# Fitting a nanobody to a Thermonema CheY-like protein

The site on this CheY-like chemotaxis protein from Thermonema posed a mixed chemical problem. A helix offered greasy side chains among polar and charged ones, while a neighbouring strand offered backbone hydrogen bonds. A binder had to cover the grease without stranding polar groups away from water. Structures and binding outcomes here were all computed, and nothing was measured.

Target: MSSFPLYCLIDDDEISNLISATIIQKVTNAQVVTFTRASEALEYLQHTERLPDAIFLDINMPEMNGWEFLEALETLPDAIKDMLQIYMLSSSIDIEDQRKAETYKRVKGYIAKPLSPDKMMTTVASS

Starting nanobody: QVQLQESGGGLVQAGGSLRLSCAASGRTFGIRNAGWFRQAPGTEREFVAAIKVSSGSTYYADSVKGRFTISIDKAKNTVYLQMNSLKPEDTAVYYCAALVLEARSALQLYWGQGTQVTVSS

This is the structural model for those sequences.
């Protein structure tokens, strides 16, 4: 194993990104890259030499929300989209959103914000 | 790349004040936000305060609101944490962190080395 995991965090809230990135790195030792716009993350995925091992994806974002991001992923080459594992982030406990998340095969989990070390440990343990 | 270096820690009596500094060097023009975190022995690292570089908007953990002030001197590429009315429970190693713009709109997390703050009763 020549490198630590690479995780991608997509959330339009810059401070939420800072806090969540520190938790992810502390628990997993992963390198973390963040985006405040889902469209910018899509552009990154199409041109990066190293795909992230997982994506943490906020649902409520302006311009392109988390669901629209998931739909846009399906238009990408199989070499990209088949390598991605998605964890949805939500600011609320919404059973309909959780059920919707489960309909996407690339979505591996649903995490209520705020992200915490315990939630991150649970996420890592089940992957 | 960006390097972050904290300073200003030390021993202080309860009720006292300290100012922490986090000096950034390297490709600092890409820094989008910065913040302070702290960790006491046997505990998880916790959020203290953050600032958005573009707007100057500040954010604080409830435990420090009204006592701590985060600020930035863009000319010196330095973020400050002014800590007033210090309590023994503020004792921790304080870390500076920042999200820095890299290629293709990606922001990457950087940490400082930490500075010890000890508040005696």
């Amino acid at each position: 194993m020549s490198s630590f995991p690479l995780y991608c965090l997509i959330d339009d809230d810059e401070i939420s990104n800072l806090i969540s990135a520190t938790i992810i790195q502390k628990v997993t030792n992963a390198q973390v890259v963040t985006f405040t716009r889902a469209s910018e993350a899509l552009e990154y995925l199409q041109h990066t030499e190293r795909l992230p091992d997982a994506i943490f994806l906020d649902i409520n974002m302006p311009e392109m929300n988390g669901w629209e991001f998931l739909e846009a992923l399906e238009t990408l080459p199989d070499a990209i989209k088949d390598m991605l594992q998605i964890y949805m982030l939500s600011s609320s406990i919404d059973i309909e959103d959780q059920r919707k998340a489960e309909t996407y095969k690339r979505v591996k989990g649903y995490i209520a914000k705020p992200l915490s070390p315990d939630k991150m440990m649970t996420t890592v343990a089940s992957s | 790349q960006v390097q972050l270096q904290e300073s200003g820690g030390g021993l202080v009596q309860a009720g006292g004040s300290l100012r922490l500094s986090c000096a950034a060097s390297g490709r600092t023009f890409g820094i989008r936000n910065a913040g302070w975190f702290r960790q006491a022995p046997g505990t998880e690292r916790e959020f203290v305060a953050a600032i958005k570089v573009s707007s100057g908007s500040t954010y604080y953990a409830d435990s420090v609101k009204g006592r701590f002030t985060i600020s930035i001197d863009k000319a010196k590429n330095t973020v400050y944490l002014q800590m007033n009315s210090l309590k023994p429970e503020d004792t921790a190693v304080y870390y500076c962190a920042a999200l820095v713009l890299e290629a293709r709109s990606a922001l990457q997390l950087y940490w400082g080395q930490g500075t010890q703050v000890t508040v005696s009763s």

Numbering is sequential along each chain, not by an antibody scheme. Each swap changed the nanobody, and each round began from the incumbent, the best design so far.

## CDR3 across helix and strand

Round 1 combined A98V, L99R and A106Y. A98 had grazed target L18, L99 had rested on target N17 and L18, and A106 on target F35 and Y44. Predicted binding was far weaker than in the starting design. No reliable pose emerged, though three larger side chains may simply have crowded the interface.

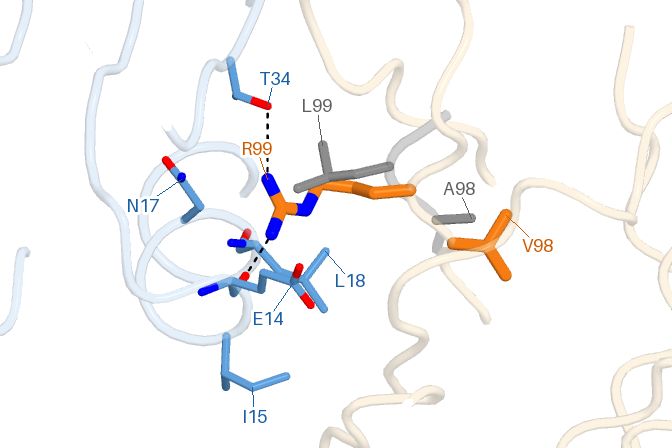
L99R and A98V near target N17 and L18, with old side chains gray, new ones orange and target residues blue. Only one of the repeated predictions is pictured each time, with dashes for its possible hydrogen bonds; the discussion ignores those that don't recur across predictions.

Round 2 tried A50G, L99W, L107D and L109S. Besides L99's contacts, A50 had touched target I15, L107 had shared a backbone hydrogen bond with target T34, and L109 had covered target A21, T22 and Q25. The set greatly impaired modelled binding. The complex could not be placed with confidence; trading two leucines for polar residues was one possible cause.

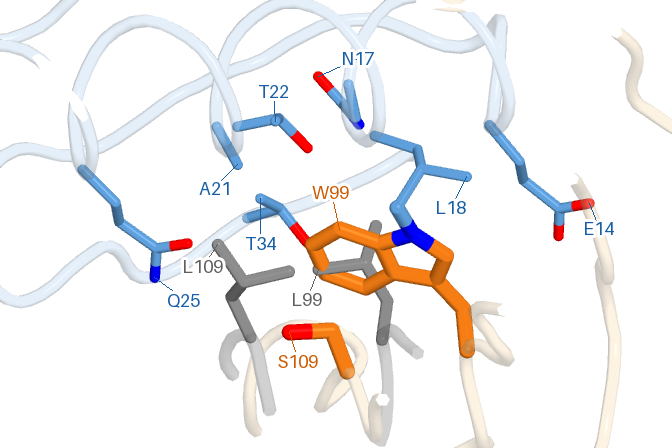
L99W and L109S beside target N17, L18, A21, T22 and Q25.

Round 3 made R32H, A97F, L107H and L109I. R32 and A97 had only brushed target E14 and L18, respectively, while the leucines held the strand and helix as before. The variant was predicted to be much looser than the incumbent. Its position was uncertain, so no swap could be singled out.

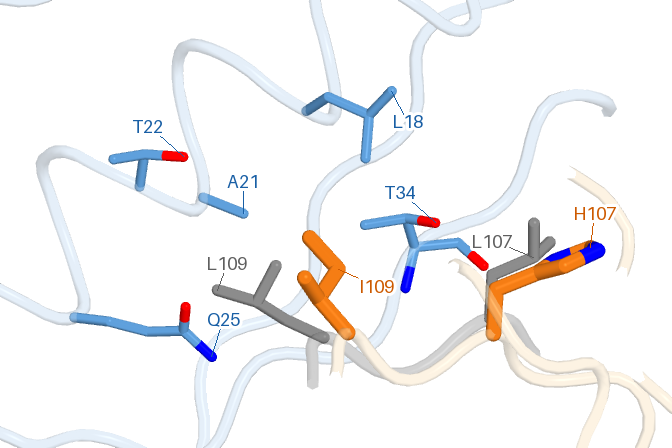
L109I and L107H near target A21, T22, Q25 and T34.

## CDR2 at the helix's near end

Round 4 made one swap, K52I, where the lysine had lain against target I15. Predicted affinity improved, and this became the incumbent. I52 touched both target E14 and I15, although binder N33 lost its hydrogen bond to the E14 backbone and its contact with target L18. A branched hydrocarbon probably suited I15 better than a flexible, charged chain.

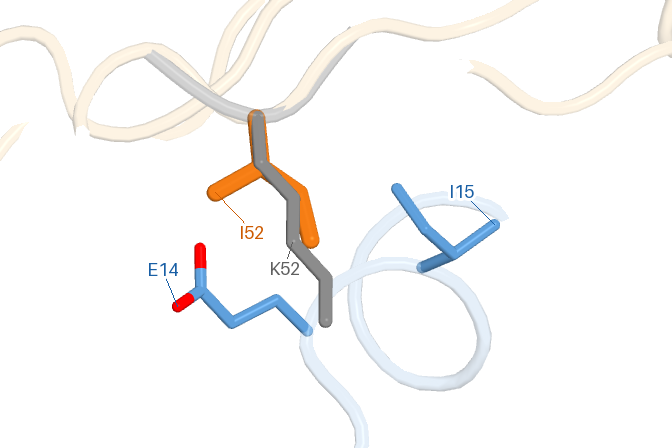
K52I beside target E14 and I15.

## The strand and its flanking helices

Round 5 brought L99G, S105H and Q108S. L99 had sat on target N17 and L18, S105 had touched target E40, and Q108 had hydrogen-bonded to target Q31. With these swapped in, the nanobody ended up a far weaker predicted binder. H105 still reached E40, but G99 made no lasting contact and S108 merely skimmed target V32 and V33. Uncovering L18 plausibly contributed.

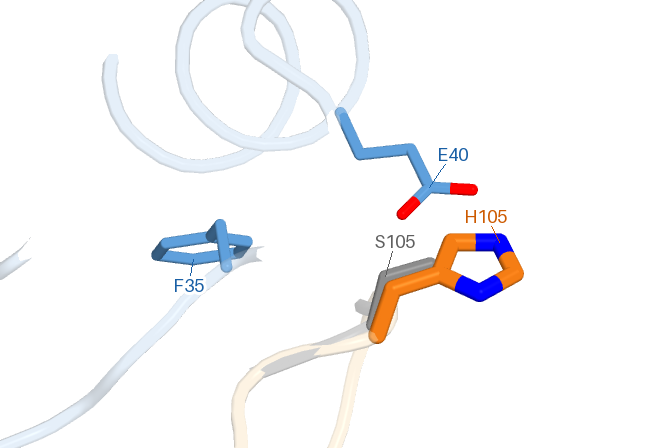
S105H near target F35 and E40.

Round 6 tested Q108E alone, altering that partner of target Q31. The modelled interaction was about as strong as before, and the incumbent stayed. E108 lay against target V33 instead, and binder N33 regained its bond to target E14. The Q31 hydrogen bond seemed dispensable, or its loss was offset.

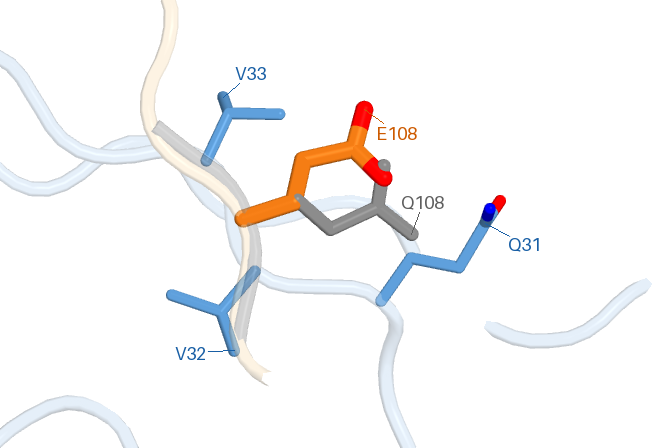
Q108E beside target Q31, V32 and V33.

Round 7 combined G35Y, I52M, Y59F and L109F. G35 had barely reached target L18, I52 and Y59 had shared target I15, and L109 had covered target A21, T22 and Q25. These swaps sharply impaired predicted binding. No trustworthy pose was found; rings at binder positions 35 and 109 may have needed too much room.

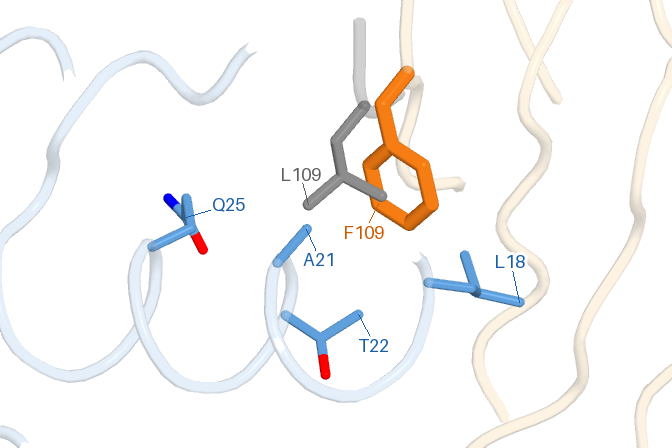
L109F, laid onto the incumbent's pose, near target L18, A21, T22 and Q25.

Round 8 isolated A106G, removing a methyl group that had nestled against target F35 and Y44. The variant was predicted to be looser. G106 only grazed target V33, T34 and F35, and binder S105 lost target E40. In this loop, the methyl apparently supplied useful packing.

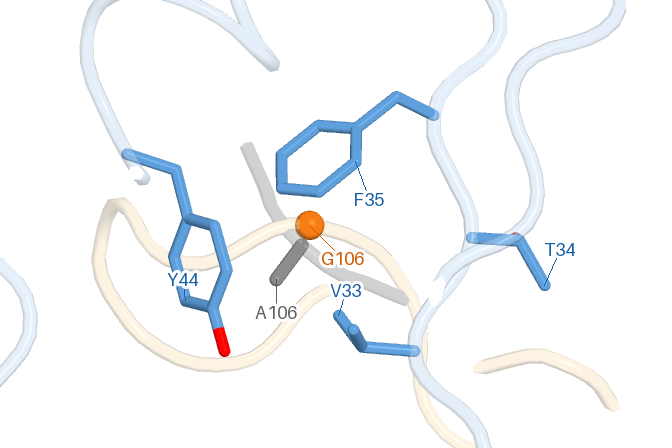
A106G beside target V33, T34, F35 and Y44.

Round 9 repeated A106G alongside R104Y, S105G and L107S. R104 had touched target Y44 and H47, S105 target E40, and A106 the two aromatic rings, while L107 had bonded to the target T34 backbone. Computed affinity rose, and all four swaps were carried forward. Y104 spread over target E43, Y44 and H47, both glycines made only light contact, and S107 kept the backbone bond. Binder R32 gained a hydrogen bond to target T36. Perhaps the glycines let the loop seat its new ring, offsetting the lost methyl, but no swap earned the credit alone.

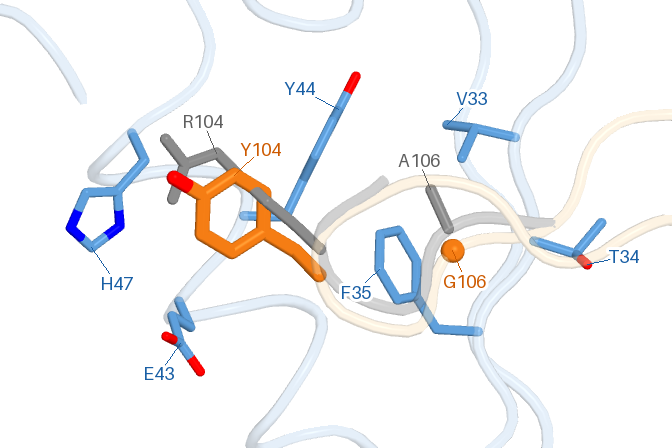
R104Y and A106G near target F35, E43, Y44 and H47.

Round 10 tried A103P, G106A, S107L and Q108E. A103 had lacked a steady partner, G106 and Q108 had skimmed the target strand, and S107 had bonded to target T34. The result was a weaker predicted binder. P103 brushed target Y44, A106 recovered target F35 and Y44, L107 kept the bond, and E108 hydrogen-bonded to target Q31, while binder R32 lost target T36. These largely favourable contacts did not explain the decline.

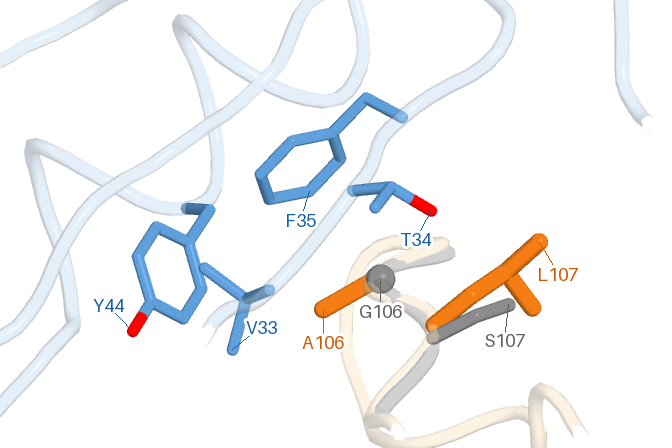
S107L and G106A beside target T34, F35 and Y44.

## CDR1 and the strand edge

Round 11 made R32A, A34V, L99N and S107L. R32 had bonded to target T36, A34 had grazed target L18, L99 had touched target N17, L18 and T34, and S107 had held the T34 backbone. The modelled association was far weaker than the incumbent's. L107 kept its bond, but A32 and N99 barely met the target, V34 had no stable contact, and binder L109 lost target T22. A shorter, polar residue at 99 was probably a poor cover for L18.

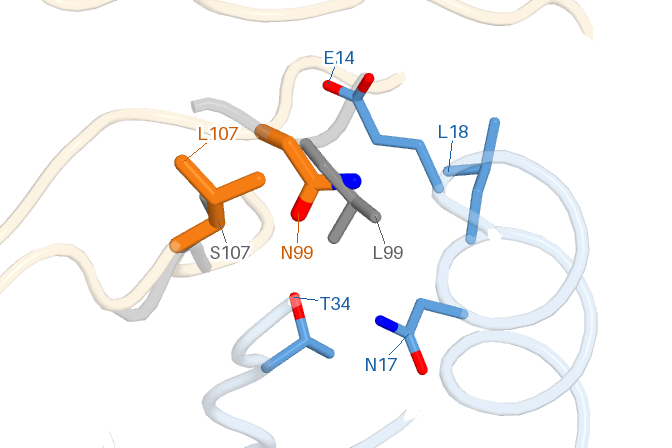
L99N and S107L near target N17, L18 and T34.

Round 12 combined R32E, I52V and S107A. R32 had bonded to target T36, I52 had touched target E14 and I15, and S107 had bonded to target T34. The trio improved predicted binding and gave a new incumbent. V52 and A107 kept their predecessors' contacts, while E32 left T36 and joined binder N33 against target E14. Binder Q108 gained target V33 and binder L109 target Q25, whereas binder F37 lost target L18 and binder Y104 lost target E43 and H47. Two adjacent glutamates hardly explained the gain, so a subtle reseating seemed more plausible.

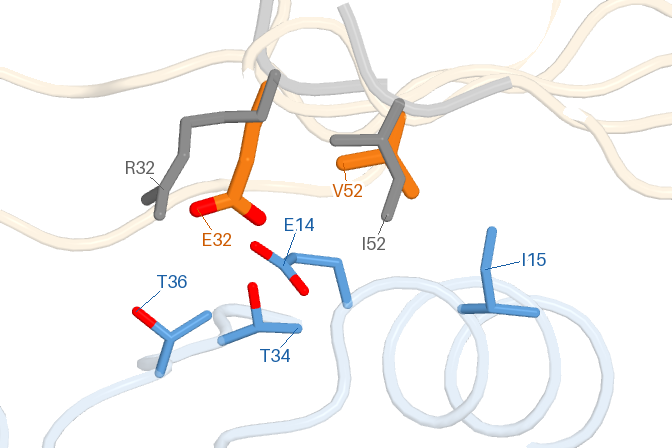
I52V and R32E near target E14, I15 and T36.

Round 13 made E32R, A107Q and Q108L, at residues that had met target E14, T34 and V33, respectively. This variant was predicted to bind more loosely. Q107 and L108 preserved their contacts, but R32 found no steady partner. Losing the E14 contact or enlarging residue 107 could have been responsible.

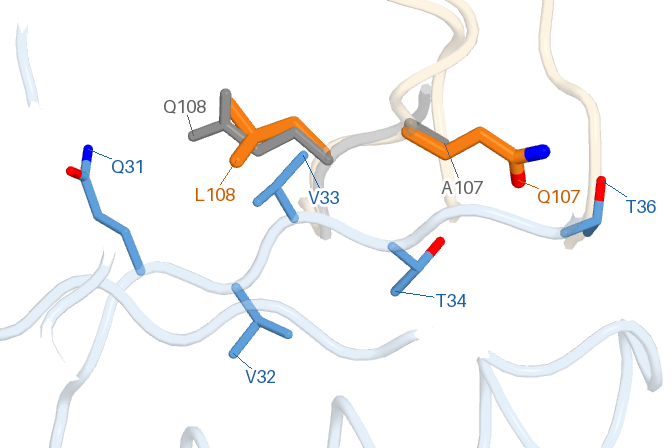
A107Q and Q108L beside target V32, V33 and T34.

## Backbone pairing and the surrounding packing

Round 14 tried N33D, Y59F, A107P and L109R. N33 had bonded to the target E14 backbone, Y59 had touched target I15, and A107 had paired with target T34. L109, still on the helix, had also shared a backbone bond with target V32. Expected affinity fell steeply, and no dependable pose remained. Proline lacks the amide hydrogen used in strand pairing, and both new charges may have been awkwardly placed.

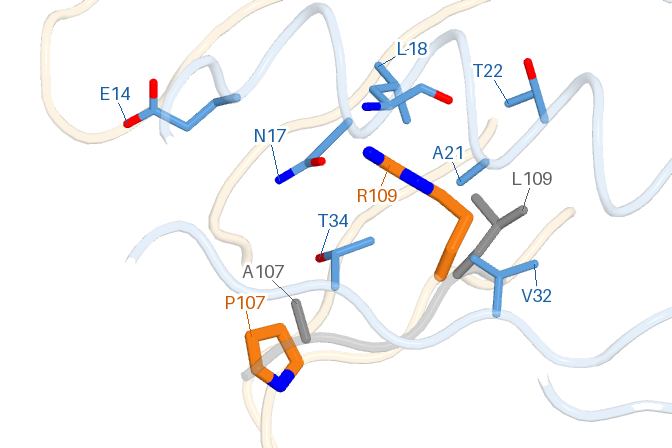
L109R and A107P, laid onto the incumbent's pose, near target A21, T22, V32 and T34.

Round 15 brought V52I, Y59W, Y104W and A107G. V52 had touched target E14 and I15, Y59 target I15, and Y104 target V33, F35 and Y44, while A107 had paired with target T34. The nanobody came out a much weaker predicted binder. All four replacements kept those contacts, yet binder E32 lost target E14, binder Q108 lost target V33, and binder L109's bond to target V32 disappeared. Bulkier rings or a floppier backbone may have disturbed the pairing.

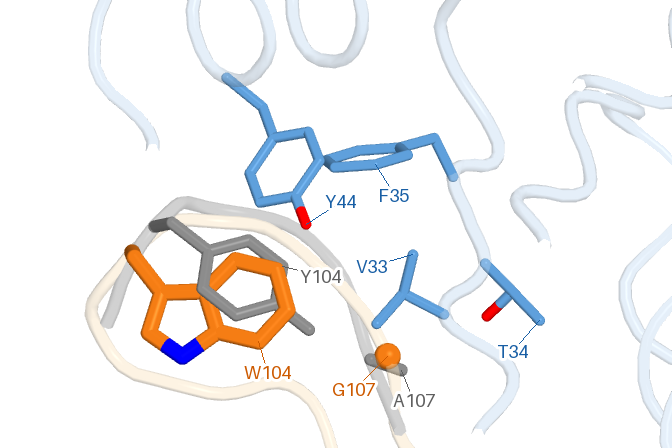
Y104W and A107G beside target V33, T34, F35 and Y44.

Round 16 combined G35Q, S54T, Y59W and L109F. G35 and S54 had grazed target L18 and E14, respectively, Y59 had touched target I15, and L109 had bridged helix and strand. Computed binding was far weaker than the incumbent's. No convincing pose formed, as in round 7, which had also enlarged binder positions 35 and 109.

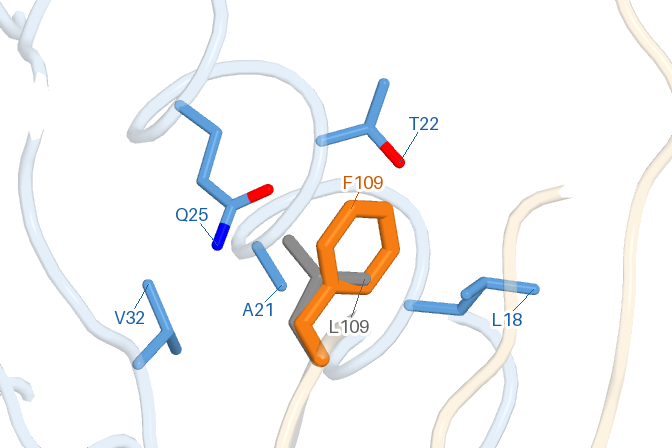
L109F near target A21, T22, Q25 and V32.

## What the target asked of a binder

The best design came from round 12 and carried R32E, K52V, R104Y, S105G, A106G and L107A. Its interface was modelled with confidence, and its predicted binding was far better than at the start.

Final nanobody: QVQLQESGGGLVQAGGSLRLSCAASGRTFGIENAGWFRQAPGTEREFVAAIVVSSGSTYYADSVKGRFTISIDKAKNTVYLQMNSLKPEDTAVYYCAALVLEAYGGAQLYWGQGTQVTVSS

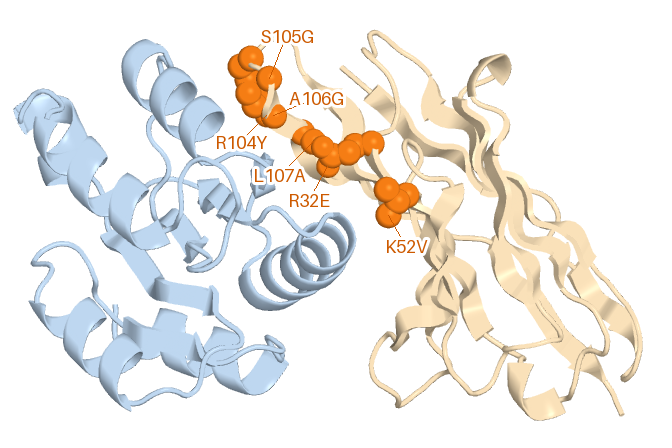
The whole final complex, with the target pale blue, the binder pale orange and side chains that differ from the start as orange spheres.

Along the target helix, the predictions favoured a branched hydrophobic residue at binder position 52, sharing I15 with binder Y59, and leucines at 99 and 109 over L18 and A21. Binder N33 bonded to target E14, and framework F37, F47 and W111 covered target I19, T22 and Q25.

Along the strand, they favoured backbone bonds from binder 107 and 109 to target T34 and V32, with a small side chain at 107. Tyrosine at 104, followed by two glycines, suited target V33, F35 and Y44, although glycine at 106 had been unfavourable alone.

The changes to avoid were replacing either leucine, enlarging binder G35, or putting proline into the paired stretch. Each appeared only alongside other swaps, but every such combination was predicted to bind far worse.